The binder covered a largely helical surface of a Roadblock/LC7 domain-containing protein from Haloplanus, where hydrophobic side chains lay among charged ones, with acidic loops alongside. Every structure and outcome here came from computation, and none from a binding experiment.

Target: MEDAVDALVERYQGIAPDCLRVALWYEGDEHEVVFARDDVVETYSPEEFDAKVKQLVIEGLGDQPNQDQFRLYGEMNVVIRRFDNAIMVHFPREEFAGVAVTFDRDAAPSLDTLADVGIDALSAGETDQ

Starting 78-residue minibinder: ENEMEFDEEEIRALEALAERAGRGDEEARERLFDLLHDILAARVGPDEARRVVANYRQNGPEELYRQMTMLIKIMLPR

Computed backbone of the complex, before any changes:
Amino acid sequence: MEDAVDALVERYQGIAPDCLRVALWYEGDEHEVVFARDDVVETYSPEEFDAKVKQLVIEGLGDQPNQDQFRLYGEMNVVIRRFDNAIMVHFPREEFAGVAVTFDRDAAPSLDTLADVGIDALSAGETDQ
Amino acid sequence: ENEMEFDEEEIRALEALAERAGRGDEEARERLFDLLHDILAARVGPDEARRVVANYRQNGPEELYRQMTMLIKIMLPR
């Protein structure tokens, strides 16, 4: 998980250097922030950040099992949430494991680009194993 | 301002219901879903809570218990 997320961060820094905010992975009750832009670090205490990760995990649980109505579309591999000031790109890997990345809205690549780059980076890391 | 802080007493009540539901107690199973919905709705809103509960309703008792065990671990303070 960490190696794939490191590669993902390097790719996003190449295509979105000034708008990449946070990149993290979670697995069960553990998480690791692999990248955080300085202004984001200064905005949140560790406890506040942990609470946001818990919310992300819970939101992911609600997204995954709703596939019965869309079973012919294939597996859902990315969830994108667009806010006024940020974009959150969430790659669910397993029920309690996933990768989340946030970007500023300004100067961000297209949503399709963010999704494809992330999926490719995560898939390349897993293919070598 | 820690909005995702969970009441430990409520989570322990959730755990007790999950253990009974895991053994096939259908009344405990329904109470589990009601309590889980209320706990989650207070933190992530009613729509997200409904989606999570709906997904767990699809699980049989053993799988439900395993998933609830991990969720309870996530919800308790470290």

The binder met the target's helical stretch from A51 to G62 with its N-terminal loop and helices 2 and 3, while helix 4 reached the target loops at G28, D29, E95 and F96. Each step was made on the incumbent, the best design up to that point, and compared with it.

## Step 1: V44A and K73Q

Adding V44A and K73Q was predicted to weaken binding. Binder V44, in helix 2, had rested against target Q55 and I58, and K73, in helix 4, had formed a salt bridge with target D29. The variant could not be placed reliably, so lost packing and a lost charge pair were both only possible causes.

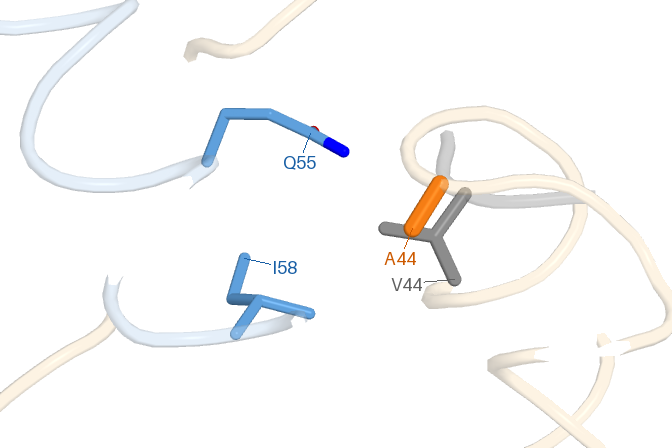
V44A beside target Q55 and I58, with the old side chain gray, the new one orange and target residues blue. These views use one predicted model apiece and draw its polar contacts as dashes; the discussion ignores those that don't recur across predictions.

## Step 2: N55Y

With N55Y, the complex was expected to be less stable. The asparagine, in binder helix 3, had hydrogen-bonded to the backbone of target L61 and touched P65. No dependable pose emerged for tyrosine, whose ring may have been too bulky so near the target backbone.

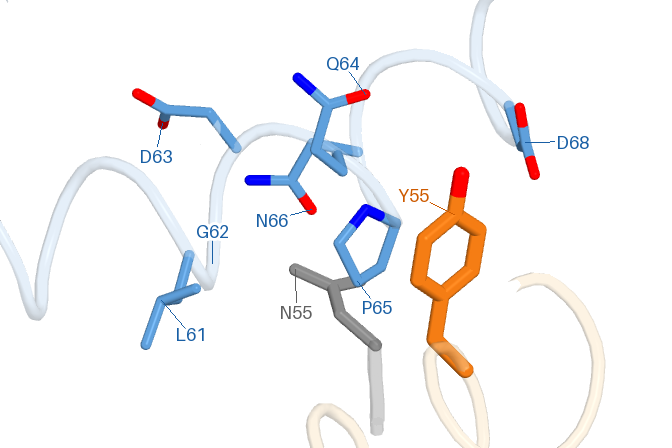
N55Y with target L61 through N66, and D68.

## Step 3: Q67S and P77L

Once Q67S and P77L were introduced, the modelled interaction weakened, and the start remained the incumbent. Binder Q67, in helix 4, had hydrogen-bonded to target E95, whereas loop residue P77 had no consistent partner. Serine may have been too short to reach E95, but the pose was uncertain, and removing proline could also have loosened the tail.

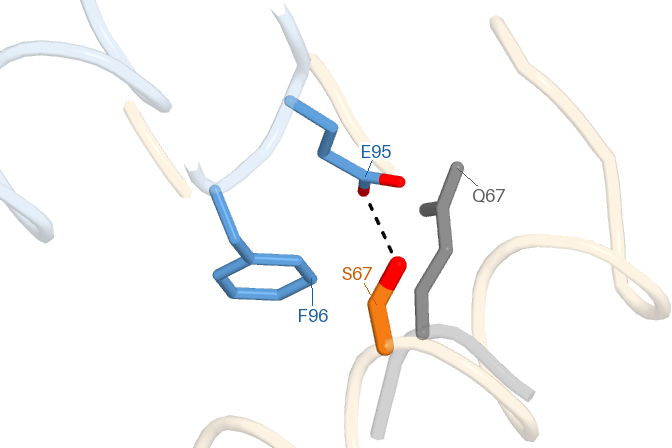
Q67S next to target E95 and F96.

## Step 4: E48L and L71F

E48L and L71F together were predicted to be highly beneficial for binding, and both were carried forward. In binder helix 3, E48 had lain against target E59, close to the like charge of D63. Leucine kept the E59 contact without that charge and also reached target I58. In helix 4, L71 had only grazed target I58, L61 and F96, while phenylalanine settled against them and V57.

The binder's N-terminal loop also gained contacts with target A51 and K54, although binder R78 lost its hydrogen bond to the target D29 backbone. Less repulsion and a better-filled hydrophobic patch were both plausible contributors, and their shares could not be separated.

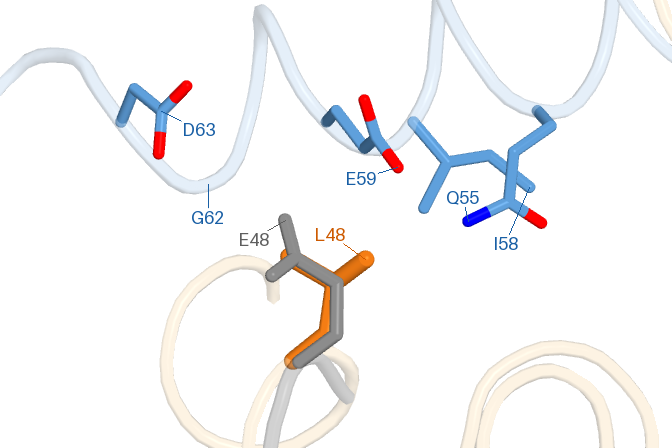
E48L among target Q55, I58, E59, G62 and D63.

## Step 5: Y56H and M75H

Introducing Y56H and M75H sharply lowered the predicted affinity. Binder Y56, in helix 3, had brushed target L61 and F96, and M75, in helix 4, had leaned on target K54 and I58. The variant had no trustworthy pose. Polar histidines probably suited this greasy patch poorly, though either might have done most of the damage.

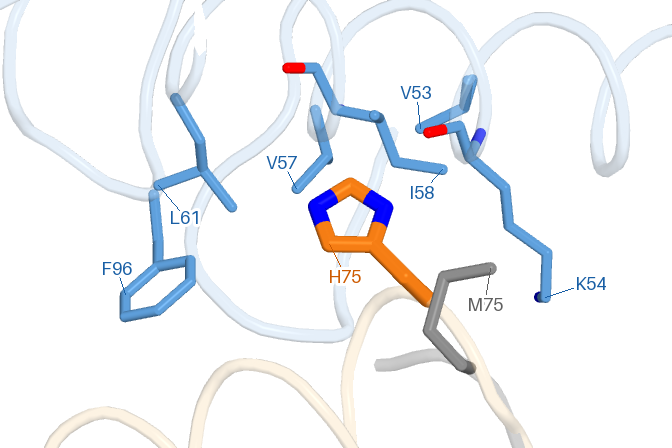
M75H laid onto the earlier design's pose, with target V53, K54, V57, I58, L61 and F96.

## Step 6: V44L

Against V44L, the incumbent was by far the better predicted binder. Binder V44 had touched target I58, and leucine touched Q55 as well. Elsewhere, binder M75 gained target V57, but N2 left target A51 and I74 lost its backbone hydrogen bond to target K54. The longer side chain may have nudged the binder out of register, even as its own contacts grew.

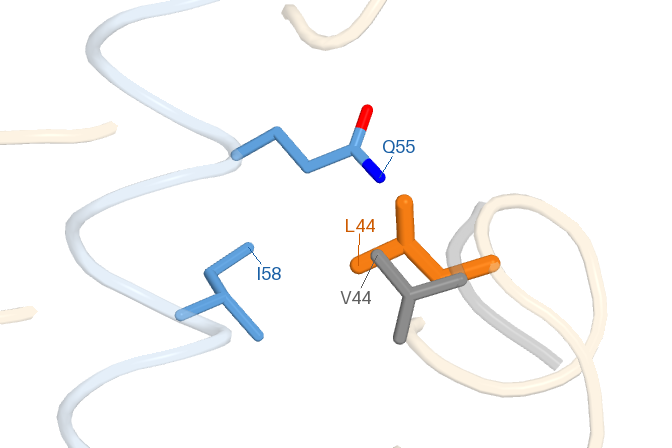
V44L against target Q55 and I58.

## Step 7: N2W and K73A

Adding N2W and K73A was expected to make binding much weaker. Binder N2, in the N-terminal loop, had hydrogen-bonded to target D50 and touched A51. Tryptophan lay on target K54 and I58 instead, and binder M4 lost its hold on target A51, K54 and Q55. Alanine at 73 gave up the salt bridge to target D29. The rearranged loop, the missing charge or both could have been responsible.

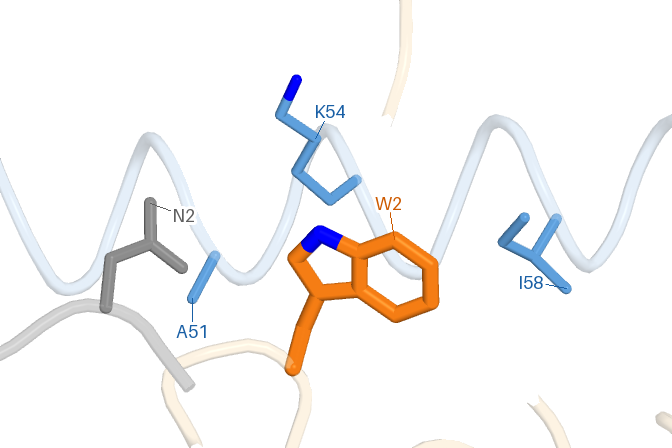
N2W with target A51, K54 and I58, the old binder laid onto the new pose.

## Step 8: M4R and I74M

With M4R and I74M in the binder, the computed complex was far less stable. Loop residue M4 had covered target A51, K54 and Q55. I74, in helix 4, had nestled among target G28, D29, V57 and F96, with a backbone hydrogen bond to K54. No reliable pose was found, but arginine may have been repelled by target K54, and flexible methionine may have fitted less snugly than isoleucine.

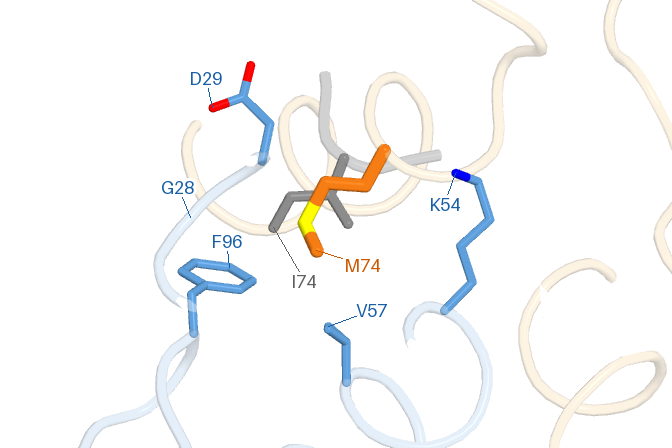
I74M laid onto the earlier design's pose, with target G28, D29, K54, V57 and F96.

## Step 9: L76R

Once L76R was introduced, the predicted interaction strengthened, and this variant became the incumbent. In the binder's C-terminal loop, leucine had only skimmed target K54, and arginine made no lasting contact, so the contacts did not explain the gain. Extra positive charge near an acidic target was one possibility.

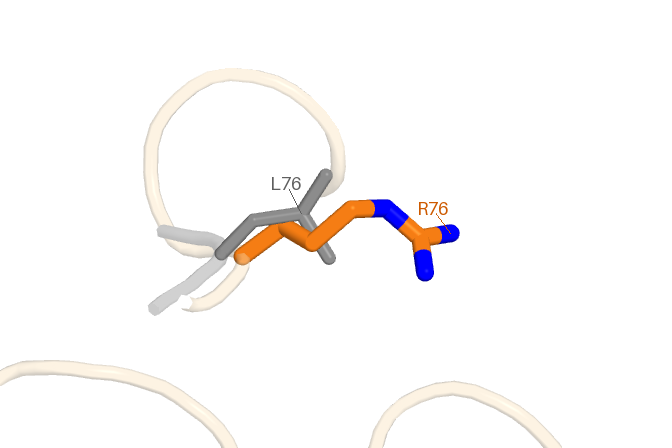
L76R, with no target residue close enough to be drawn.

## Step 10: Q58S and R78H

Q58S and R78H were predicted to be about neutral for binding, and neither was kept. Binder Q58, in helix 3, had scarcely reached target N66, and serine found no steady partner. Neither arginine nor histidine engaged the target consistently from the binder's C-terminus, suggesting that both positions were peripheral.

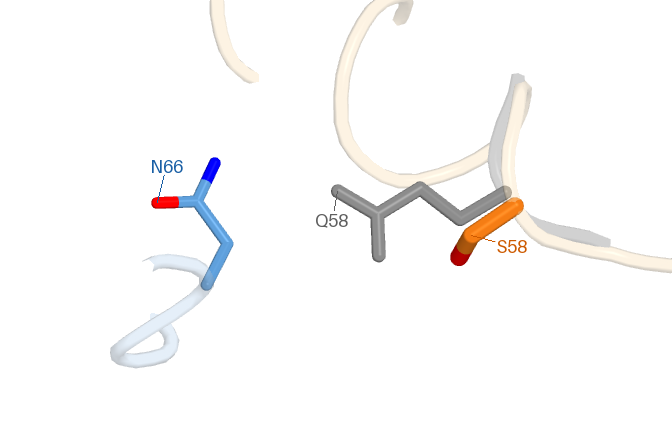
Q58S near target N66.

## Step 11: E5N and I74S

Introducing E5N and I74S greatly reduced the computed affinity. Binder loop residue E5 had lain against target K54, near the like charge of D50, while I74 had filled the space by target G28, D29, V57 and F96. The variant's placement was uncertain. A small polar serine probably left that space underfilled, though losing the negative charge near target K54 may also have mattered.

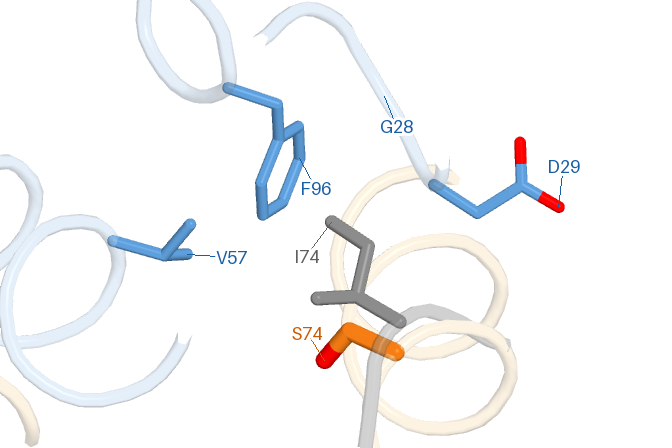
I74S laid onto the earlier design's pose, with target G28, D29, V57 and F96.

## Step 12: M70R and I74L

When M70R and I74L were tried, the incumbent remained much the better predicted binder. In binder helix 4, arginine touched target F96 as methionine had, and leucine kept the isoleucine's contacts except F96. Binder Q67 also lost target F96, and L40 lost target I58. Side-chain shape at 74 may have mattered, but so might the new charge beside an aromatic ring.

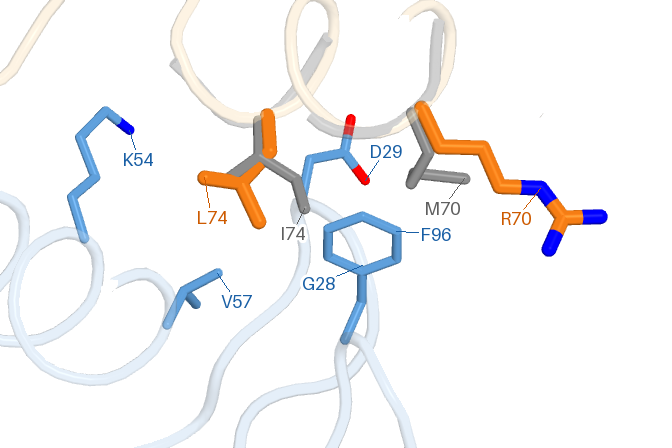
I74L and M70R with target G28, D29, K54, V57 and F96.

## Step 13: E5D and Y56F

Adding E5D and Y56F was predicted to tighten binding, and both joined the incumbent. Where binder E5 had simply rested on target K54, aspartate formed a salt bridge, though it remained near target D50. Binder F56 sat against target L61 and F96, which tyrosine had hardly reached. Binder V52 gained target I58, and the backbone hydrogen bond to target K54 passed from I74 to R76.

The shorter acid may have placed its charge better, and dropping the hydroxyl may have let the ring approach the hydrophobic patch. Neither substitution was tested alone.

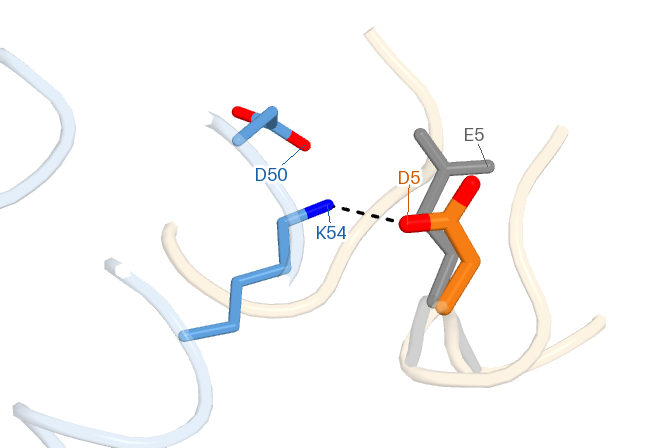
E5D beside target D50 and K54.

## Step 14: V52I and N55R

With V52I and N55R, the complex was expected to be far less stable. In binder helix 3, isoleucine retained valine's contacts with target I58 and L61. Arginine kept the hydrogen bond to the target L61 backbone, but traded packing on L61 for Q64 and E95, forming a salt bridge with the latter. Meanwhile binder L40, F56 and F71 lost target I58, L61 and V57, respectively. The added bulk may have disturbed hydrophobic packing worth more than the new bridge.

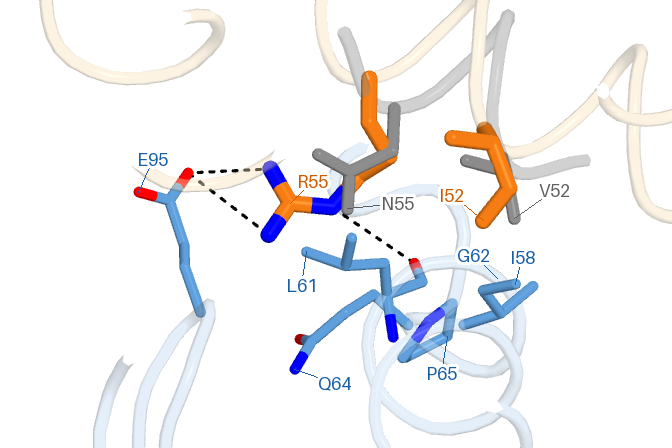
N55R and V52I with target I58, L61, G62, Q64, P65 and E95.

## Step 15: N2Y and V44H

Once N2Y and V44H were introduced, the modelled interaction weakened. Tyrosine lost binder N2's contacts with target D50 and A51. Histidine kept valine's contact with target I58 and hydrogen-bonded to Q55, but binder L40 came off I58. Crowding at 44 would have been consistent with step 6, although N2Y could not be ruled out.

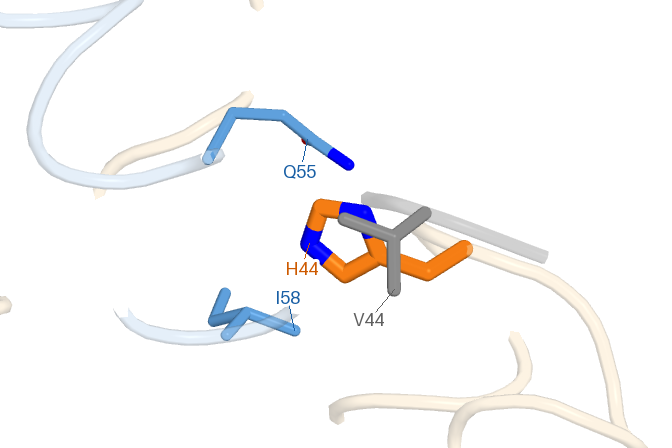
V44H beside target Q55 and I58.

## Step 16: N2E and R78K

N2E and R78K came out roughly neutral for predicted binding, so the incumbent stayed. Glutamate gave up binder N2's contacts with target D50 and A51. At the other terminus, where arginine had made only glancing contact, lysine touched target D50 and hydrogen-bonded to the D29 backbone. Either the changes offset each other or both ends mattered little.

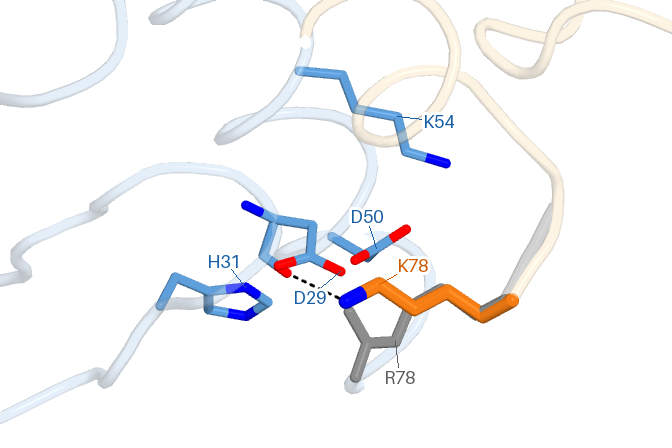
R78K with target D29, H31, D50 and K54.

## The resulting design and what the target favored

The best design came from step 13. It carried E5D, E48L, Y56F, L71F and L76R, and was predicted to bind far better than the start, with a confidently modelled interface.

Final sequence: ENEMDFDEEEIRALEALAERAGRGDEEARERLFDLLHDILAARVGPDLARRVVANFRQNGPEELYRQMTMFIKIMRPR

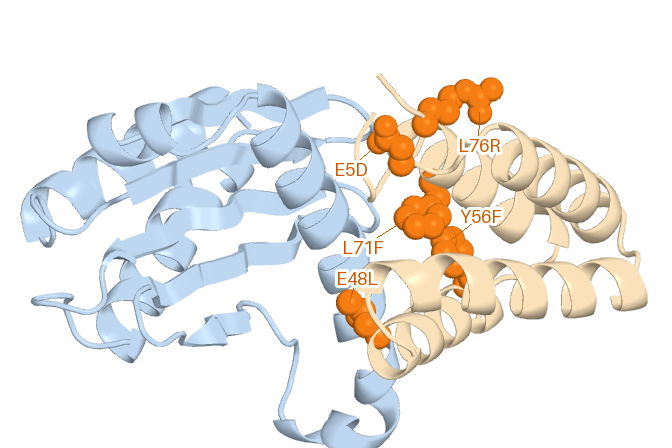
The whole final complex, with the target pale blue, the binder pale orange and side chains that differ from the start as orange spheres.

The predictions favored hydrophobic coverage of target V57, I58, L61 and F96. The binder supplied it with aromatic F56 and F71, aliphatic L40, V44, L48, V52 and I74, and methionines at 70 and 75. Fit appeared to count alongside hydrophobicity: valine beat leucine at 44, and every variant replacing I74 fared far worse, though each carried a second substitution.

Around that core, the favored design had binder M4 on the target helix, an acid at 5 facing target K54, lysine at 73 facing target D29, a compact asparagine at 55 against the target L61 backbone, and glutamine at 67 beside target E95. Arginine was preferred to leucine at 76, while binder positions 58 and 78 seemed tolerant. The predictions argued against an acid near target E59 and D63, polar side chains over the hydrophobic patch, and extra bulk at binder positions 44 and 55, even when it brought a new hydrogen bond or salt bridge.